Mutating a nanobody against a putative zinc ribbon protein

The starting design was a nanobody (VHH) that had no reliable predicted placement on its target, a putative zinc ribbon domain-containing protein from Chitinophagaceae. Every structure and outcome here was computed, and none was measured.

Target sequence: MKNRQLCQSCSMPIEDPVLRGTQKDGSKSSEYCKYCYQDGAFVDPALTLDEMRSIVIRKMEENKIPEDIIEVAVSSLPHLKRWNQASLKR

Starting nanobody: QVQLVESGGGVVQPGRSLRLSCAASGFTSDVYRMGWYRQAPGKQRELVASIFSGSSSTNYADSVKGRFTISRDNSKNTMYLQMNSLKPEDTAVYYCARREYVVYSGEEPEDYWGQGTQVTVSS

Co-folded model of the target and the binder:
Amino acid sequence: MKNRQLCQSCSMPIEDPVLRGTQKDGSKSSEYCKYCYQDGAFVDPALTLDEMRSIVIRKMEENKIPEDIIEVAVSSLPHLKRWNQASLKR
Amino acid sequence: QVQLVESGGGVVQPGRSLRLSCAASGFTSDVYRMGWYRQAPGKQRELVASIFSGSSSTNYADSVKGRFTISRDNSKNTMYLQMNSLKPEDTAVYYCARREYVVYSGEEPEDYWGQGTQVTVSS
């Protein structure tokens, strides 16, 4: 089964190139959405995982996304590249 | 309509304290980041301190750590910056700012800014 291409910061699907963020050279990011990543940097680099969890929950609720889908998105956050401590520490 | 209004700036001697206030009105989101930025003449605007809405999580510029404290009073929709042990280098226009997050929304990103309050530290 093929994995969906998800923003590695907020878990939003980014298969549509219009939703992708930008690298420093202006090319599209394959890993992050435009709301999280611009010009080769995170839009808000000070965010913690708990803060991102709060943002995702609230914004998905505002968009009337069903709670079971929200739970899936939120549970995936610790495993995303931005938040996965195993890729940074052992 | 949304509005950020700063107050509490003034002229003080080095070593004294000031407390800045930022009253927010008209905002409907309960997940946001607010912060204080400052800009001295001829310099770029820099972050001084910020606080996240859903927690007491705070960030400070290295130049103000241990001297400045950011806080909020949710009952008044007001953010504060307590500035102790002020130095001439703290002289700047201080701006209140609010970032609302637009992930999953389809809305355009928007940062909101107050008009600024002058802080002058001189002997």

Residues are numbered sequentially along each chain, without an antibody numbering scheme. Each variant was made from, and compared with, the best design up to that point, called the reference. The starting design was the first reference.

The first variant carried S105T, adding a methyl group to a CDR3 serine with no established target partner. Predicted affinity fell, and the mutation was dropped. The threonine variant could not be placed reliably either, so no contact explained the loss.

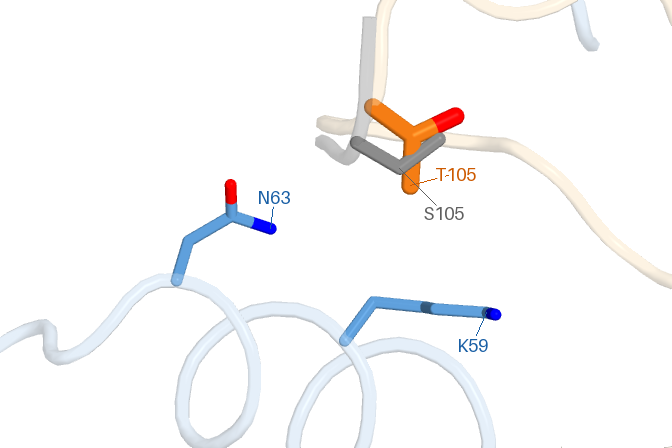
S105T near target Lys59 and Asn63, with the old side chain in gray, the new one in orange and target residues in blue. Here and below, any dashes link polar atoms that lie close in one sampled model; the discussion ignores those that don't recur across predictions.

Next came F52N in CDR2 with V103E and G106L in CDR3. Two hydrophobic side chains became polar and a flexible glycine gained bulk, all at positions with unknown contacts. The combination lowered predicted affinity and was set aside. The pose remained uncertain, and no single mutation could be blamed.

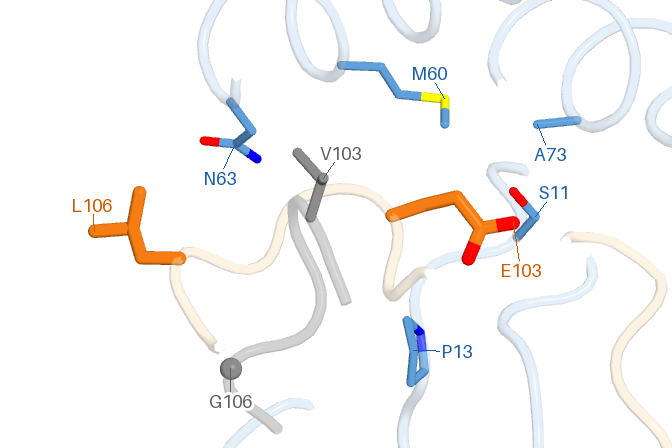
V103E and G106L near target Ser11, Pro13, Met60 and Asn63, with the old binder laid onto the new pose.

R99V, Y101F and Y104L made CDR3 more hydrophobic, removing a positive charge and both tyrosine hydroxyls from residues whose partners were unresolved. Predicted affinity fell, leaving the reference unchanged. This greasier loop did not settle onto a definite site.

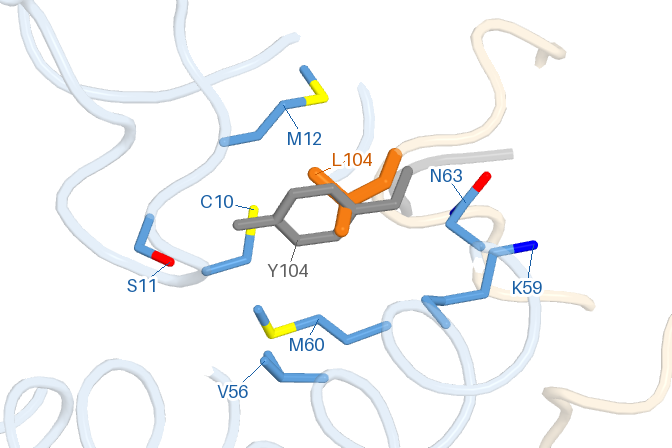
Y104L with target Cys10, Met12, Lys59, Met60 and Asn63.

Y101I replaced the aromatic ring of binder Tyr101, which had no dependable contacts, with a branched aliphatic side chain. The result was a fall in predicted affinity, so tyrosine stayed. The ring may have been useful, although there was no trustworthy pose to show how.

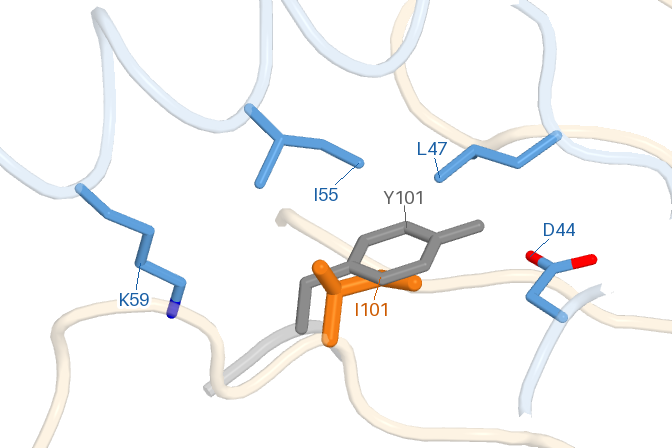
Y101I with target Asp44, Leu47, Ile55 and Lys59.

R33Y in CDR1 was combined with Y104M and E107L in CDR3, removing a charge of each sign and exchanging a ring for a flexible thioether. The original residues had no assigned partners. Predicted affinity went down and the variant was discarded, its placement too uncertain to suggest a cause.

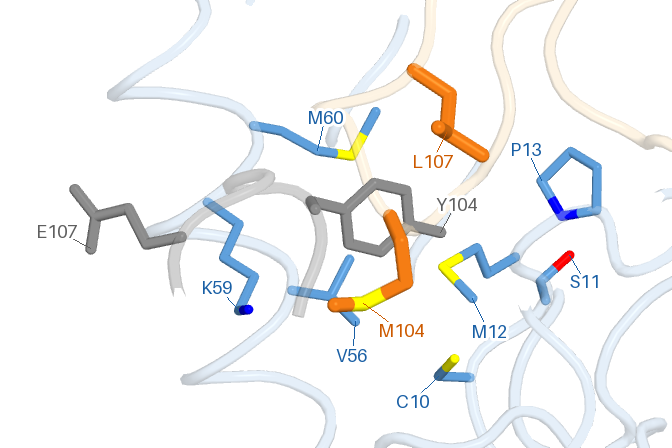
Y104M and E107L with target Cys10, Met12, Pro13, Lys59 and Met60.

R99E reversed the charge of CDR3 Arg99, whose surroundings on the target were still undefined. Predicted affinity fell, and arginine was retained. No reliable contacts emerged, but a loss would be expected if this position faced an acidic group.

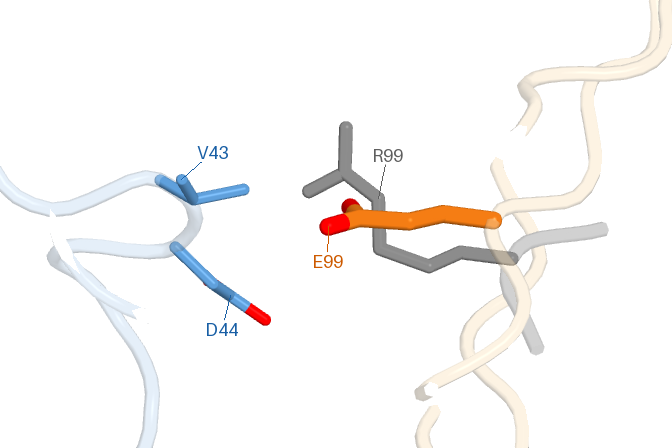
R99E with target Val43 and Asp44.

Y101F, V102L and G106P removed a hydroxyl, enlarged an aliphatic side chain and constrained the backbone in the unplaced CDR3 loop. Together they reduced predicted affinity and were not kept. Proline could have restricted a useful loop shape, but its effect was not isolated and the pose stayed unresolved.

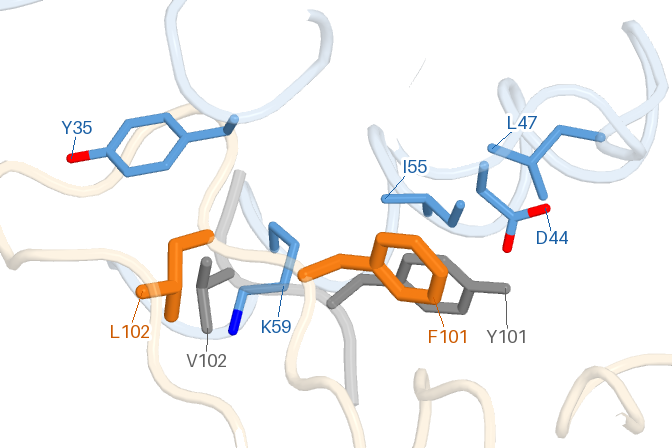
Y101F and V102L with target Tyr35, Asp44, Leu47, Ile55 and Lys59.

R33N, N59I and Y101I altered one residue in each CDR, none with known contacts. Predicted affinity dropped below that of the reference, which was retained. No clear binding mode appeared. Y101I had already been unfavorable alone, so this said little about the other two mutations.

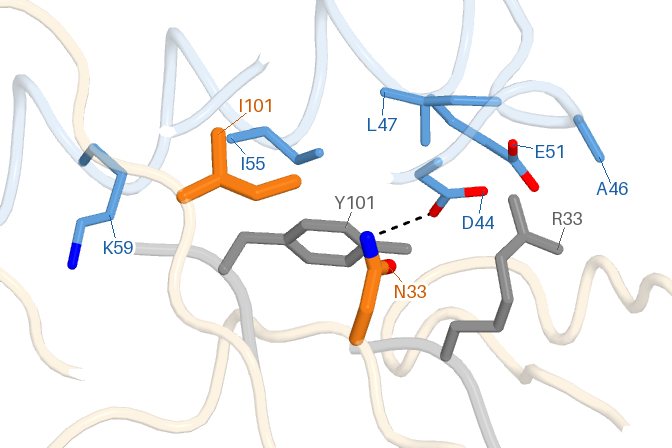
Y101I and R33N with target Asp44, Leu47, Glu51 and Ile55.

F52H put a smaller, more polar ring in place of CDR2 Phe52, whose partners were undetermined. With histidine, predicted affinity fell, and phenylalanine stayed. The pose was again doubtful, though both variants with a polar residue here had now lost ground, consistent with a preference for a hydrophobic ring.

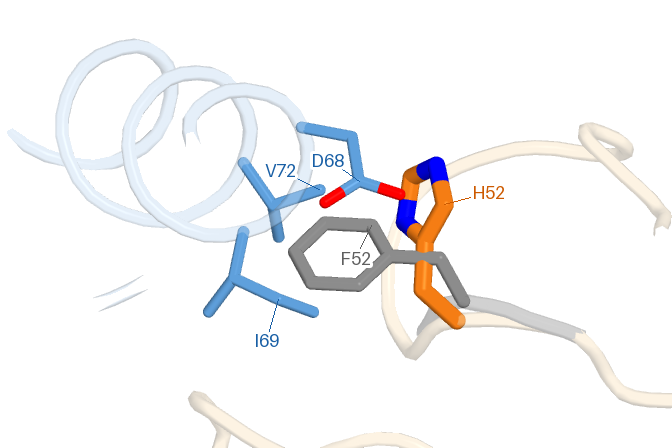
F52H near target Asp68, Ile69 and Val72, with the old binder laid onto the new pose.

R99W, Y101M and V102L placed large nonpolar side chains early in CDR3, where no contacts had been established. A fall in predicted affinity ruled the set out. It gave no dependable structure to interpret, but like the earlier variants lacking binder Arg99, it trailed the reference.

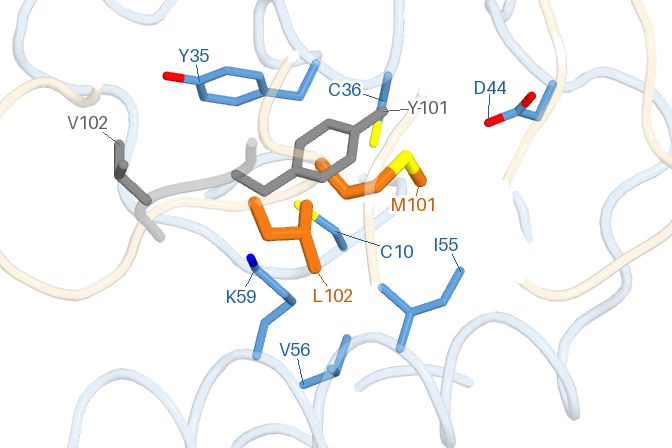
V102L and Y101M near target Cys10, Tyr35, Asp44 and Ile55, with the old binder laid onto the new pose.

V102L, V103Y and Y104L enlarged one valine and effectively moved a tyrosine one step along CDR3, among residues with no defined partners. Predicted affinity was about the same, and the reference stood. Rearranging the bulk in this way left the placement as uncertain as before.

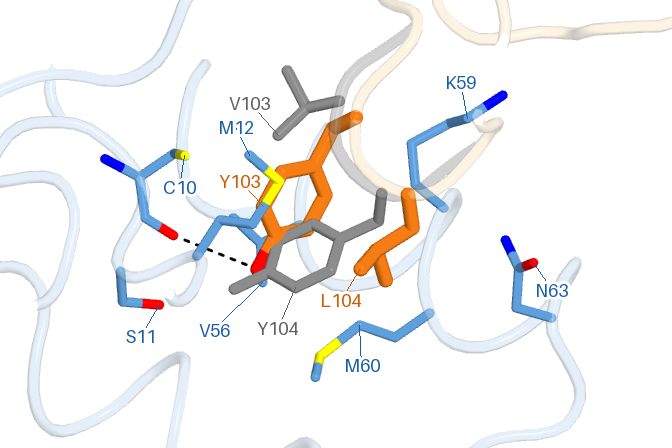
Y104L and V103Y with target Cys10, Met12, Val56, Lys59 and Met60.

S56T added a methyl group to CDR2 Ser56, another residue without a known contact. Predicted affinity held roughly level, and the mutation was not adopted. This conservative exchange also left the binding mode unresolved.

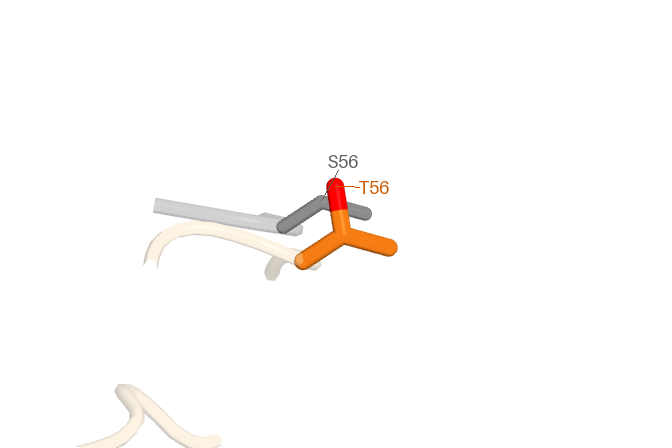
S56T, with no target residue close enough to be drawn.

R33K kept the positive charge of CDR1 Arg33, whose partners were unknown, but replaced its guanidinium with an amine. Predicted affinity fell, so the starting design remained the reference. There were no reliable contacts to compare. Charge alone was apparently insufficient, and arginine's reach or broader hydrogen bonding may have mattered.

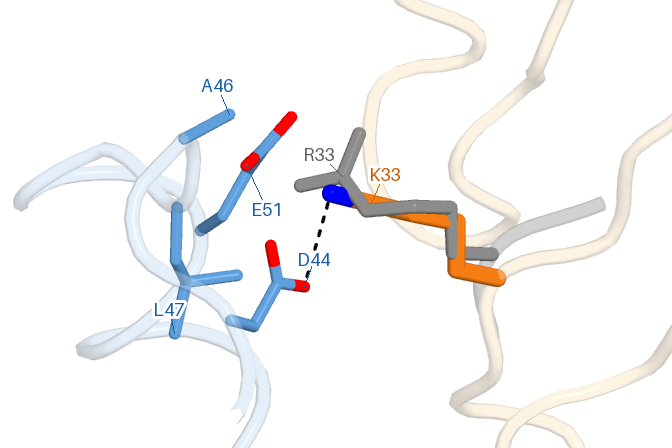
R33K with target Asp44, Ala46, Leu47 and Glu51.

G54L in CDR2 was combined with Y101F and V103L in CDR3, increasing hydrophobicity at positions that had no settled contacts. Predicted affinity rose sharply, and this variant became the reference. The nanobody now had a defined pose. Its Leu54 rested against target Ser54, its Phe101 lay against target Asp44, Leu47 and Ile55, and its Leu103 met target Cys10, Tyr35, Ile55 and Lys59.

The two new CDR3 side chains thus converged on Ile55 in the target's helix, while CDR2 touched the neighboring residue. Covering this largely nonpolar patch plausibly anchored the complex, since even a lysine offers a hydrocarbon stem for packing. The credit belonged to the set, however, and Y101F had also appeared in two unfavorable combinations.

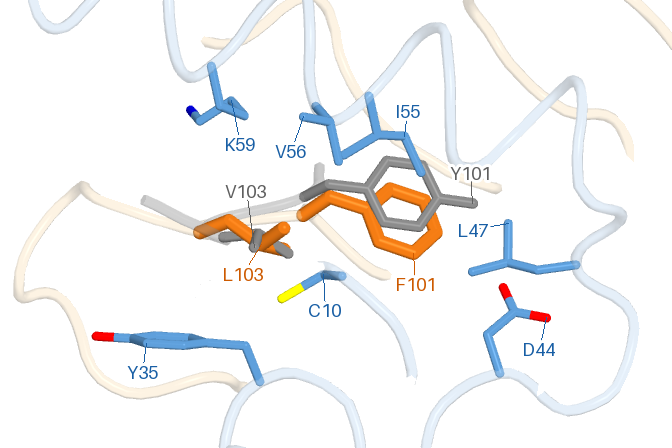
V103L and Y101F with target Cys10, Tyr35, Asp44, Leu47, Ile55 and Lys59.

R99S shortened binder Arg99, which in the new reference formed a salt bridge with target Asp44, hydrogen bonded to the backbone of target Val43 and lay against both residues. Predicted affinity fell steeply, and arginine was kept. Serine made no lasting contact with the target. Farther along the loop, binder Leu103 lost target Lys59, and binder Tyr104 lost target Ile65. The arginine therefore seemed both to supply a polar anchor and to help position the rest of CDR3. That reading also fitted the earlier losses in variants with glutamate, valine or tryptophan here.

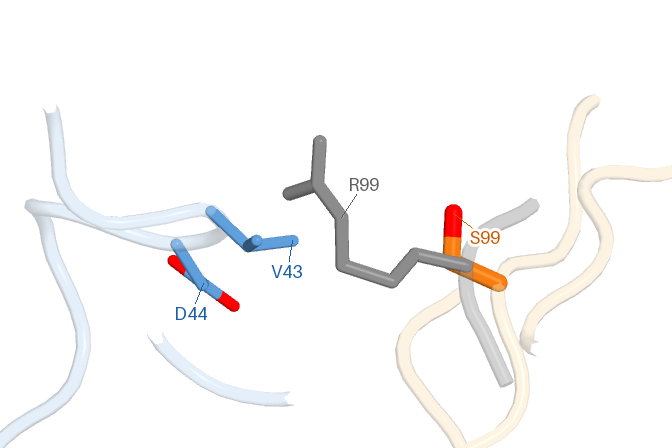
R99S with target Val43 and Asp44.

S55L enlarged CDR2 Ser55, which had no persistent contact with the target. Predicted affinity rose, and the mutation was carried forward into a new reference. Binder Leu55 reached Asp50, Glu51 and Ser54 on the target's helix. Although these residues are polar, their carbon atoms provide a surface on which a leucine can rest while their polar ends remain in water. The gain probably came from extending the interface across a gap that serine was too short to span.

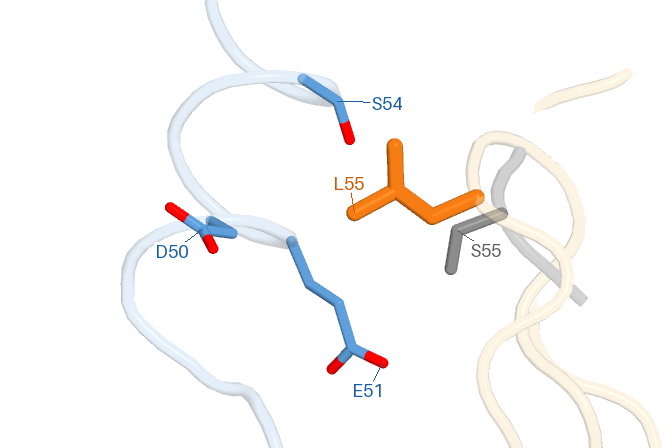
S55L with target Asp50, Glu51 and Ser54.

L54G, F101Y and L103V restored three starting residues while retaining binder Leu55. In the reference, binder Leu54 touched target Ser54 and Arg58, Phe101 touched target Asp44, Leu47 and Ile55, and Leu103 touched target Cys10, Tyr35, Ile55 and Lys59. The reversal brought a large fall in predicted affinity and was rejected. Glycine held no stable contact, and valine no longer reached target Ile55. Binder Leu55 also lost target Ser54, and binder Val31 lost target Lys59.

Some interactions were gained. Binder Tyr101 hydrogen bonded to target Asp44 and, through its backbone, to target Lys59. Binder Tyr104 hydrogen bonded to target Ser11 and the Met12 backbone, binder Phe52 reached target Ser54, and binder Asp30 no longer sat near the like charge of target Glu62. These changes apparently could not replace the lost packing on the helix, perhaps because new hydrogen bonds largely substitute for bonds to water.

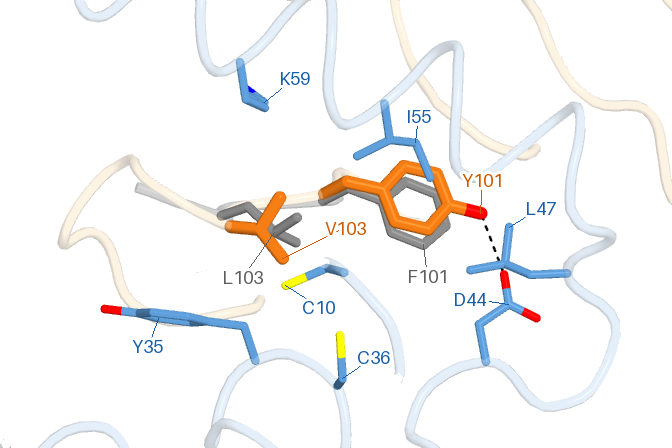
L103V and F101Y with target Cys10, Tyr35, Asp44, Leu47, Ile55 and Lys59.

L54N exchanged binder Leu54, which lay against target Ser54 and Arg58, for a polar residue of similar size. Predicted affinity fell a long way, and leucine stayed. Asparagine only grazed target Ser54 and no longer met Arg58. Binder Phe101 gained a backbone hydrogen bond to target Lys59, but binder Val31 again lost that lysine, and binder Leu55 again lost target Ser54. This single mutation showed that the binder's position 54 mattered in its own right. Glycine and asparagine were accompanied by the same losses of neighboring packing, suggesting that nonpolar bulk here helped seat both CDR1 and CDR2.

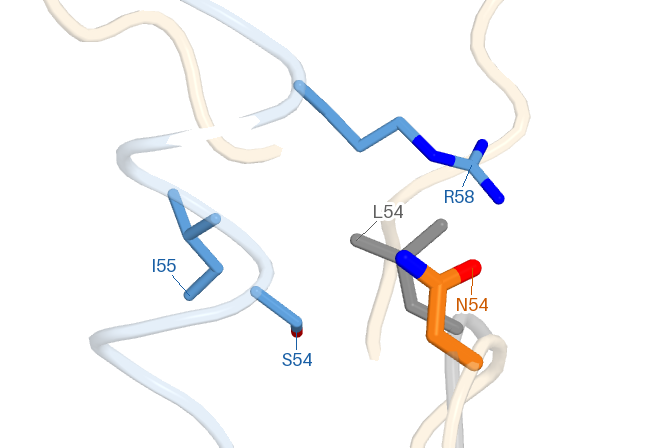
L54N with target Ser54, Ile55 and Arg58.

The best design overall carried G54L, S55L, Y101F and V103L. Its predicted affinity was far above that of the start, and its interface was modelled with moderate confidence.

Final nanobody: QVQLVESGGGVVQPGRSLRLSCAASGFTSDVYRMGWYRQAPGKQRELVASIFSLLSSTNYADSVKGRFTISRDNSKNTMYLQMNSLKPEDTAVYYCARREFVLYSGEEPEDYWGQGTQVTVSS

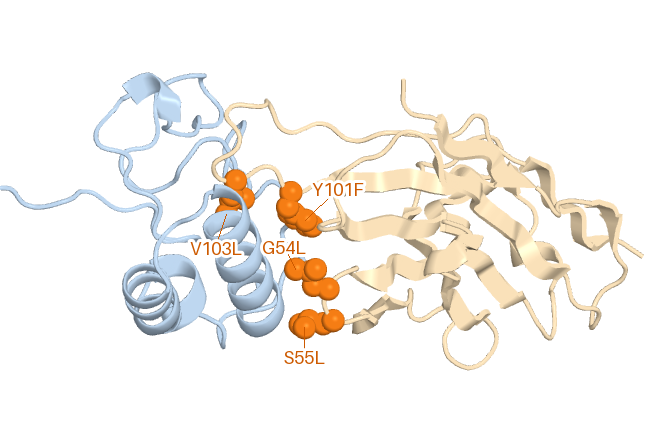
The whole final complex, with the target in pale blue, the binder in pale orange and the side chains that differ from the start as orange spheres.

Taken together, the predictions favored a binder that covered the target's helical surface from Asp50 to Lys59 with hydrophobic side chains. Binder Phe101 and Leu103 gathered around target Ile55 along with binder Val31 and Phe52, while leucines at binder positions 54 and 55 extended the packing around target Ser54. Single mutations supported both CDR2 leucines, whereas Phe101 and Leu103 were supported only as part of a group.

Beside that patch, the predictions favored arginine at binder positions 99 and 33. Both formed salt bridges with target Asp44, and Arg33 also paired with target Glu51. Around the edge, binder Asp30 paired with target Arg58, binder Glu108 paired with target Lys34, and binder Tyr104 lay against target Met12, Lys59, Met60 and Asn63. Binder Val102, Gly106 and Pro109 met target Tyr35. None of these edge positions was tested alone.

The changes to avoid, by these predictions, were replacing either arginine (even with lysine at position 33), putting polar residues at binder positions 52 or 54, and giving up nonpolar packing on the helix for extra hydrogen bonds. Several more hydrophobic variants also lost predicted affinity, so the preference was specific: nonpolar bulk where it could reach the helix, with the arginines facing target Asp44 left in place.